# Antibody variants modelled against a bacterial HxlR family transcriptional regulator

Target, an HxlR family transcriptional regulator (residues unprefixed): MRQILDRIADKWSLLTIALLAGRTLRFTELRREIDGISQRMLARTLRHLERDGLVRRTVYPVVPPRVDYALTPLGGSLHETIQALVTWTETHQNEIAAARNDYDTRVEIA

Starting Fv (heavy chain H: and light chain L:, each numbered sequentially): VH: QVQLVQSGAEVKKPGASVKVSCKAFGYTDDLYYIHWVRQAPGQGLEWVGWIIMMARSRRYAQKFQGRVTMTRDTSISTAYMELSRLRSDDTAVYYCARGHIFNPNVLFSWGQGTMVTVSS VL: DIQMTQSPSSVSASVGDRVTIACQASQYISNKLNWYQQRPGKAPQLLIYAANILGSGVPSRFSGSGSGTDFTLTINSLQPEDFATYYCQQGYTEDLTFGGGTKLEIK

Modelled complex:
Amino acid sequence: MRQILDRIADKWSLLTIALLAGRTLRFTELRREIDGISQRMLARTLRHLERDGLVRRTVYPVVPPRVDYALTPLGGSLHETIQALVTWTETHQNEIAAARNDYDTRVEIA
Amino acid sequence: QVQLVQSGAEVKKPGASVKVSCKAFGYTDDLYYIHWVRQAPGQGLEWVGWIIMMARSRRYAQKFQGRVTMTRDTSISTAYMELSRLRSDDTAVYYCARGHIFNPNVLFSWGQGTMVTVSS
Amino acid sequence: DIQMTQSPSSVSASVGDRVTIACQASQYISNKLNWYQQRPGKAPQLLIYAANILGSGVPSRFSGSGSGTDFTLTINSLQPEDFATYYCQQGYTEDLTFGGGTKLEIK
């Protein structure tokens, strides 16, 4: 439970899951796509997602070796769940912003 | 409050280029698409393309391929659309609109629009 | 490239009327159909997404229906602020396309 919740709290994991939705990409393509991610951070992100069964790493026996990444069916299911959560956030963002402003104004005065 | 704020109106001559900016305020993360949609006077909405804020992926409508370039600067939460080799039928209001990376084709938030006028 | 056809192109109606606007896709788009309202001189605003889900703060007099290729937007008990232009938009492909719009005018 907690480790999966860590994935949806982690910006690099979310971006990777979103970019792999309906696509198969190589490590270098993902790194090029994700602005500001280091090679070490992307490798760690992909390893965690693979360990959790959310991403499939496929090695093709060619010279030089080709390595592809894609969402598993489980990863695709998580993508749909994250989409529902994001939709809730998007539909309530003005209400949340108003609540934050009210709190910040009250706390600043007090 | 969450909002998209665009750069001001532009008047250009045919053959010139224009660069419109779209700055995001109040959003909690950088995980979104910026779409560009234009509307000629008295006409409907026409999709120009999109760019992902935290990625290099972008896609242009075929009509604009070769004339449009979409860029972004994530440090200031700003997306740009540049349209080159302008002609009179490029006169339109250009809107930016935001779709989240997990729901990219639903345009939840729109900028106020930027009028671009192309006249000789 | 998915073409979106709206009908009618304009409609005149009175406050309190019920109005229905149609949108047809040139091919299957599942429920990936969104509706936008654009008041004169303003940017479009999301009204309905996923064919039938109301956007934030949208009154319950608005409803959407349909799937596949044929969709409708219905406004029950029209209000003065509802006189605007309405656009459908498919979100099934990465190349978004809009309908031609339907202008709703005061009779």

All structures and outcomes were predicted computationally rather than measured in an assay.

## 1. Design H:R98E + L:S56D

The predicted affinity of H:R98E + L:S56D was lower than that of the template (the best design so far, initially the starting Fv). Reversing the charge of H:R98 removed its salt bridge with E90. L:S56 had touched T91 and hydrogen-bonded to its backbone, whereas the aspartate lay against Q93 and N94. H:L31 and H:F102 also lost hydrophobic contacts. Either mutation could have been responsible, and neither was kept.

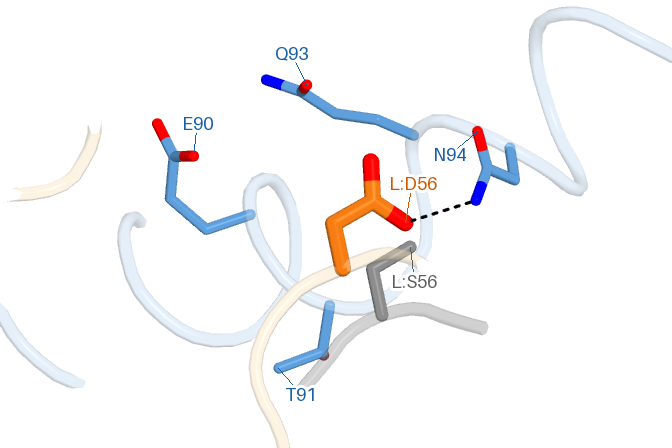
L:S56D near E90, T91, Q93 and N94, with the old side chain gray, the new one orange and target residues blue. Here and below, any dashes link polar atoms that lie close in one sampled model; only those that persist from model to model count as bonds in the text.

## 2. Design H:Y27L + H:R56S

With H:Y27L + H:R56S, the complex was predicted to be about as stable as before. H:Y27 had only grazed Q93, and leucine made no persistent contact. In CDR-H2, serine gave up the packing of H:R56 against R32 but preserved hydrogen bonds to the R32 and E33 backbones, suggesting that the long side chain was dispensable. The template was unchanged.

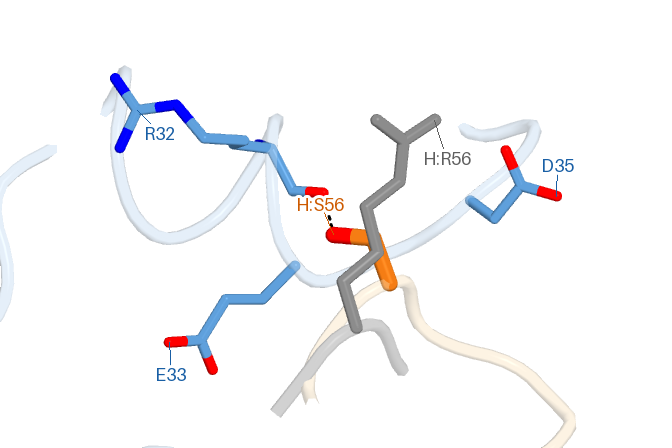
H:R56S beside R32, E33 and D35.

## 3. Design H:F102L

The H:F102L variant was predicted to bind worse and was set aside. This CDR-H3 phenylalanine had nestled among the helical residues L14, I17, A18, H79, I82, Q83 and V86. Leucine retained the backbone hydrogen bond to Q83 but no longer packed against I17, H79 or Q83, probably because it underfilled this largely hydrophobic pocket.

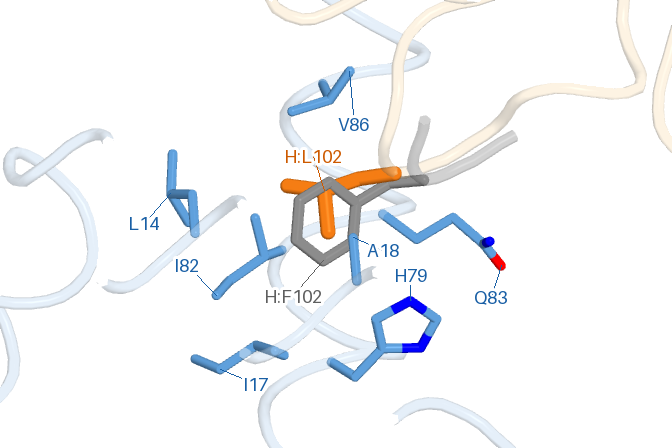
H:F102L among L14, I17, A18, H79, I82, Q83 and V86.

## 4. Design H:F102A + H:N103K

Versus the template, H:F102A + H:N103K was predicted to bind far worse and was discarded. The antibody could not be placed reliably, so its new contacts were unknown. Alanine removed the pocket-filling ring, and lysine replaced an amide that had hydrogen-bonded to T87. Either change might have destabilized the complex.

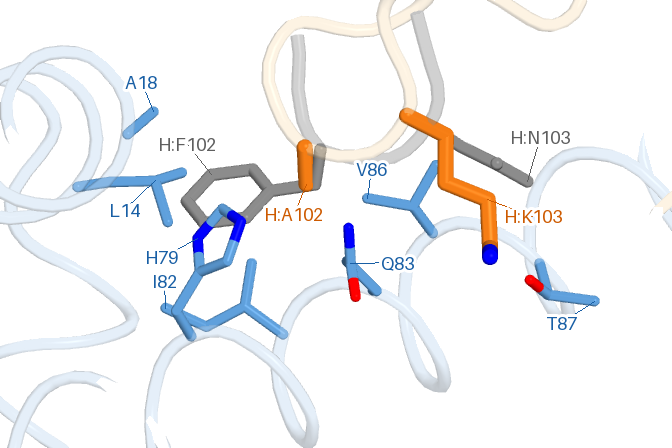
H:F102A + H:N103K with L14, A18, H79, I82, Q83, V86 and T87.

## 5. Design H:D30S

H:D30S gave a binder modelled to be about as tight as the template, which was retained. The salt bridge from CDR-H1 to K11 disappeared, and serine formed no lasting contact. That charge pair apparently contributed little, as is common when water competes for both partners.

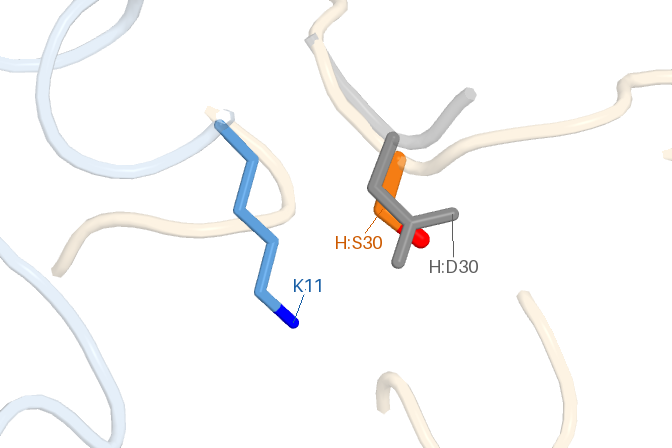
H:D30S beside K11.

## 6. Design H:Y27S + H:F108Y

After H:Y27S + H:F108Y, computed binding moved neither appreciably up nor down, and the template stood. Serine lost the marginal contact of H:Y27 with Q93, while tyrosine rested against E90 as H:F108 had. The added hydroxyl seemed to be tolerated without evident benefit.

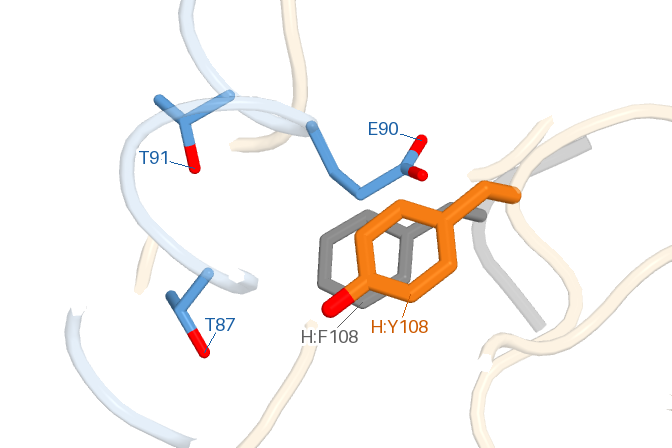
H:F108Y near T87, E90 and T91.

## 7. Design H:Y27N + H:F102L

The predicted affinity of H:Y27N + H:F102L was lower than the template's, and the pair was dropped. H:N27 made no stable contact, and H:L102 again lacked the ring's packing against I17, H79 and Q83. Elsewhere, H:F108 gained T87 and H:L31 lost L14. Given design 3, H:F102L was the likely cause.

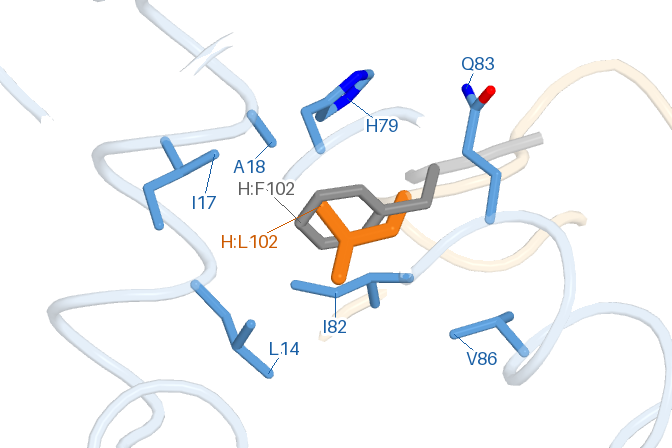
H:F102L with L14, I17, A18, H79, I82, Q83 and V86.

## 8. Design H:T28L + H:I101T

With H:T28L + H:I101T, the modelled complex remained about as stable, and neither mutation was adopted. H:T28 had made no regular contact, and leucine merely brushed the target's R100. Threonine preserved the contact of H:I101 with A18, perhaps through its similar branched shape, while H:N103 gained packing against Q83.

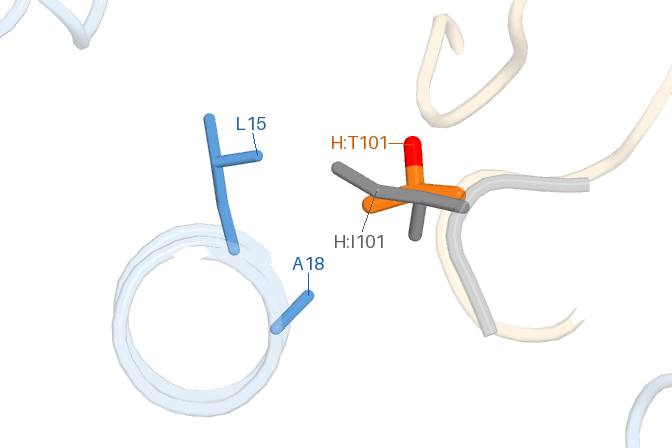
H:I101T beside L15 and A18.

## 9. Design H:M54L

The H:M54L variant was predicted to bind about as well, leaving the template in place. Leucine lost the methionine's contact with W12, and H:L31 lost L15. The main-chain hydrogen bond with D35 persisted and may have mattered more than the choice between these hydrophobic side chains.

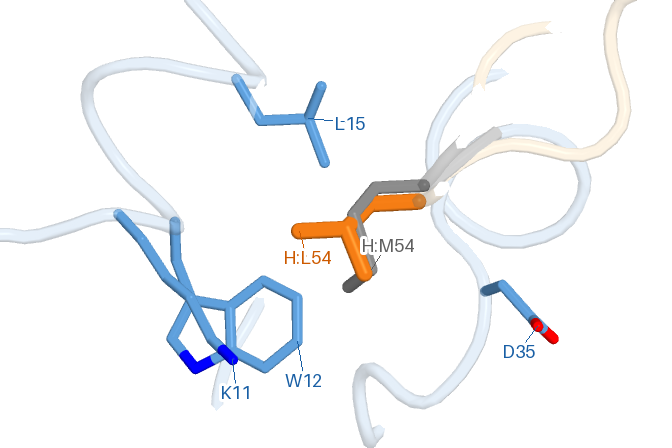
H:M54L near K11, W12, L15 and D35.

## 10. Design H:A55L + H:N103L

Versus the template, H:A55L + H:N103L was predicted to bind far better and became the new template. H:A55 had scarcely reached L19, E33 and D35, whereas leucine packed against L15, L19, E33 and I34. H:N103L traded a hydrogen bond to T87 for packing against V86 and T87. L:Y49 and L:S56 also gained hydrogen bonds to the backbones of T87 and N94, respectively. Greater burial of nonpolar surface plausibly explained the gain, although neither mutation was tested alone.

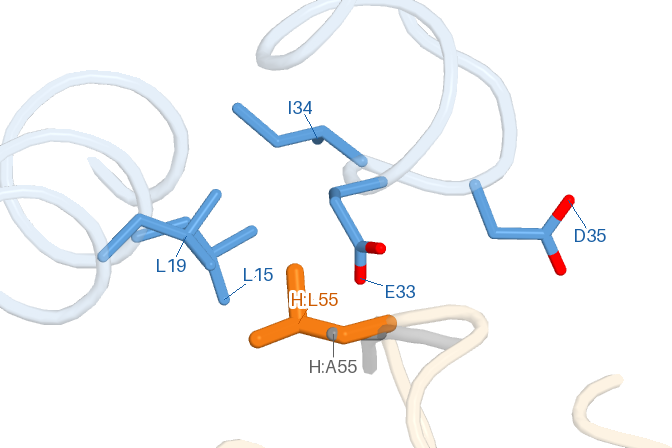
H:A55L among L15, L19, E33, I34 and D35.

## 11. Design H:I52P

H:I52P gave a binder predicted to be tighter than the template and was carried forward. Neither residue touched the target consistently, so contacts did not explain the result. Proline may have restrained CDR-H2 in a favorable conformation.

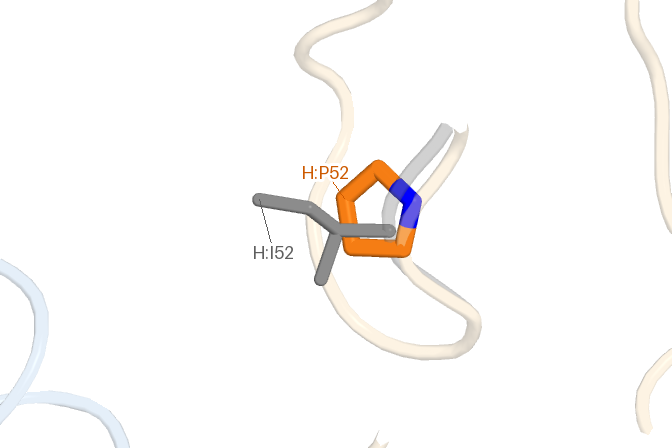
H:I52P, with no target residue close enough to be drawn.

## 12. Design H:H100V + H:F108M

After H:H100V + H:F108M, computed binding moved sharply downward, and the pair was rejected. Valine still met V86 and methionine still met E90, but L:Y49 lost its hydrogen bonds to T91 and the T87 backbone. The mutated residues' own contacts did not account for so large a drop; one or both rings may have supported CDR-H3 and positioned the light chain.

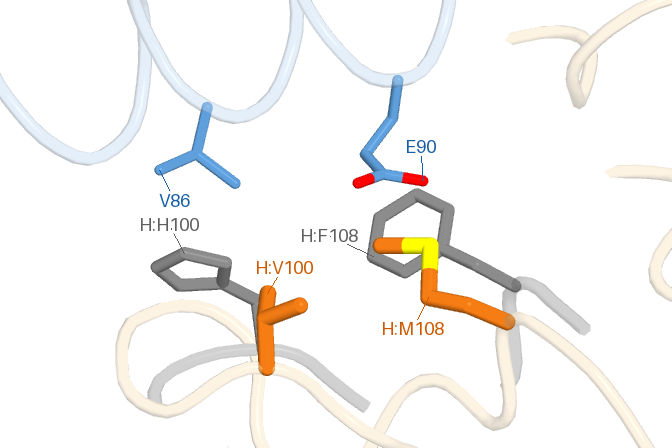
H:H100V + H:F108M beside V86 and E90.

## 13. Design H:F102Q

The predicted affinity of H:F102Q was lower than the template's, and it was not kept. Glutamine hydrogen-bonded to H79 and the L14 backbone and lay against I82 and V86, but lost the ring's packing with L14, I17, A18, H79 and Q83. Among other shifts, L:Y49 lost its hydrogen bonds to T87 and T91. New polar bonds apparently could not replace a large nonpolar ring in this pocket.

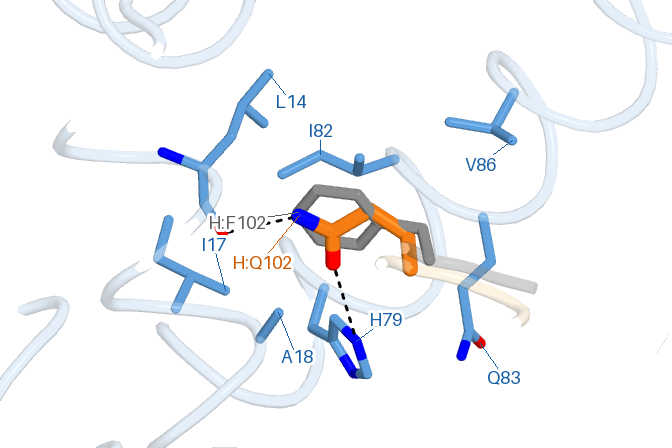
H:F102Q among L14, I17, A18, H79, I82, Q83 and V86.

## 14. Design H:L55A + H:S57T

With H:L55A + H:S57T, the complex was predicted to be less stable, so the template was retained. Alanine kept contact with E33 but lost L15, L19 and I34, while H:M54 lost W12 and L:Y49 its bond to the T87 backbone. Threonine preserved the hydrogen bonds of H:S57 to E33, making the missing leucine the likelier, though unproven, cause.

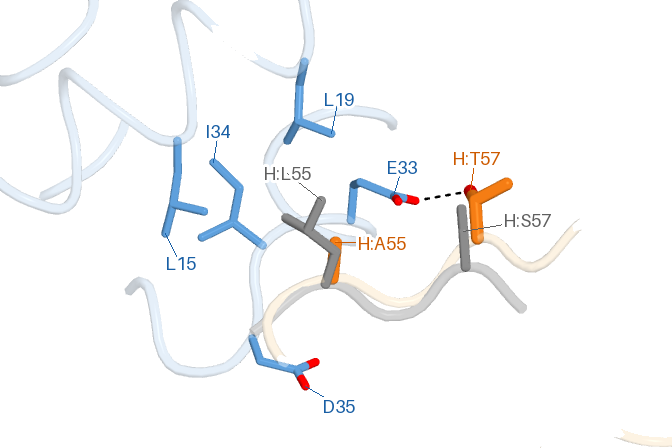
H:L55A + H:S57T near L15, L19, E33, I34 and D35.

## 15. Design H:N105L + L:T93S

The H:N105L + L:T93S variant was predicted to bind about as well as the template and was not adopted. Consistent with this, neither the CDR-H3 nor the CDR-L3 position engaged the target steadily before or after mutation.

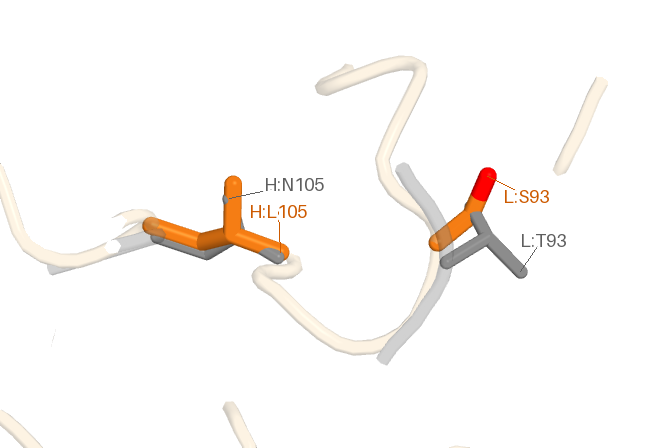
H:N105L + L:T93S, with no target residue close enough to be drawn.

## 16. Design H:I101L + H:V106I

Versus the template, H:I101L + H:V106I was predicted to bind better, and both CDR-H3 mutations were kept. Leucine contacted L15 and A18 just as H:I101 had, and neither H:V106 nor its replacement made a lasting contact. Packing against Q83 passed from H:F102 to H:L103. This hinted at a subtle loop adjustment but did not clearly explain the gain.

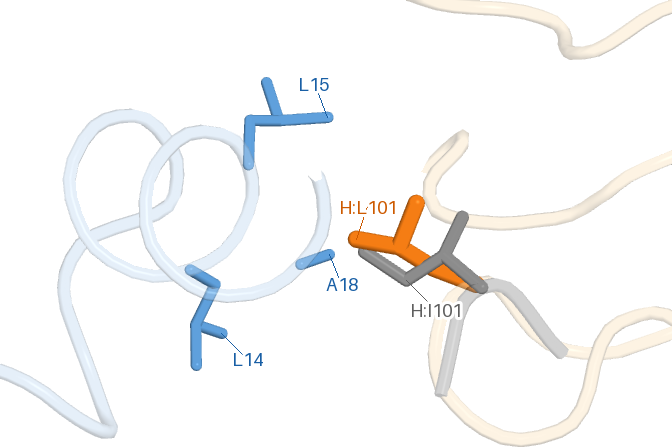
H:I101L beside L14, L15 and A18.

## Final design and target preferences

Design 16 was the best overall. It carried H:I52P + H:A55L + H:I101L + H:N103L + H:V106I and was predicted to bind far better than the starting Fv.

Final sequence: VH: QVQLVQSGAEVKKPGASVKVSCKAFGYTDDLYYIHWVRQAPGQGLEWVGWIPMMLRSRRYAQKFQGRVTMTRDTSISTAYMELSRLRSDDTAVYYCARGHLFLPNILFSWGQGTMVTVSS VL: DIQMTQSPSSVSASVGDRVTIACQASQYISNKLNWYQQRPGKAPQLLIYAANILGSGVPSRFSGSGSGTDFTLTINSLQPEDFATYYCQQGYTEDLTFGGGTKLEIK

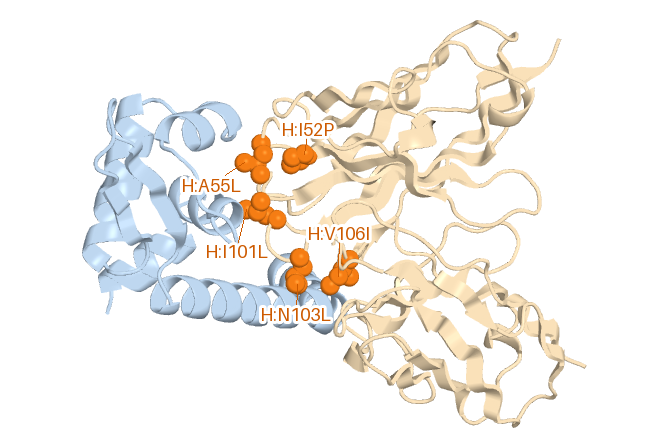
The final complex, with the target pale blue, the binder pale orange and side chains differing from the start as orange spheres.

The predictions favored hydrophobic coverage of the target's helices: an aromatic ring at H:102 among L14, I17, A18, H79 and I82, with leucines at H:55 (against L15, L19 and the loop residue I34), H:101 (L15 and A18) and H:103 (Q83 and V86). Each leucine arrived with another mutation, so individual contributions remained uncertain. Proline was favored at H:52, seemingly for indirect reasons.

Polar contacts surrounded this core. CDR-H2 hydrogen-bonded to E33 and D35, H:R56 and H:R72 formed salt bridges with D35, H:R98 paired with E90, and L:Y49 and L:S56 together hydrogen-bonded to T87, T91 and N94. The substitutions tried at H:30, H:54 and H:56 were tolerated without gain. The predictions disfavored smaller or polar residues at H:102, a return to alanine at H:55 alongside H:S57T, joint removal of the rings at H:100 and H:108, and acidic residues introduced together at H:98 and L:56.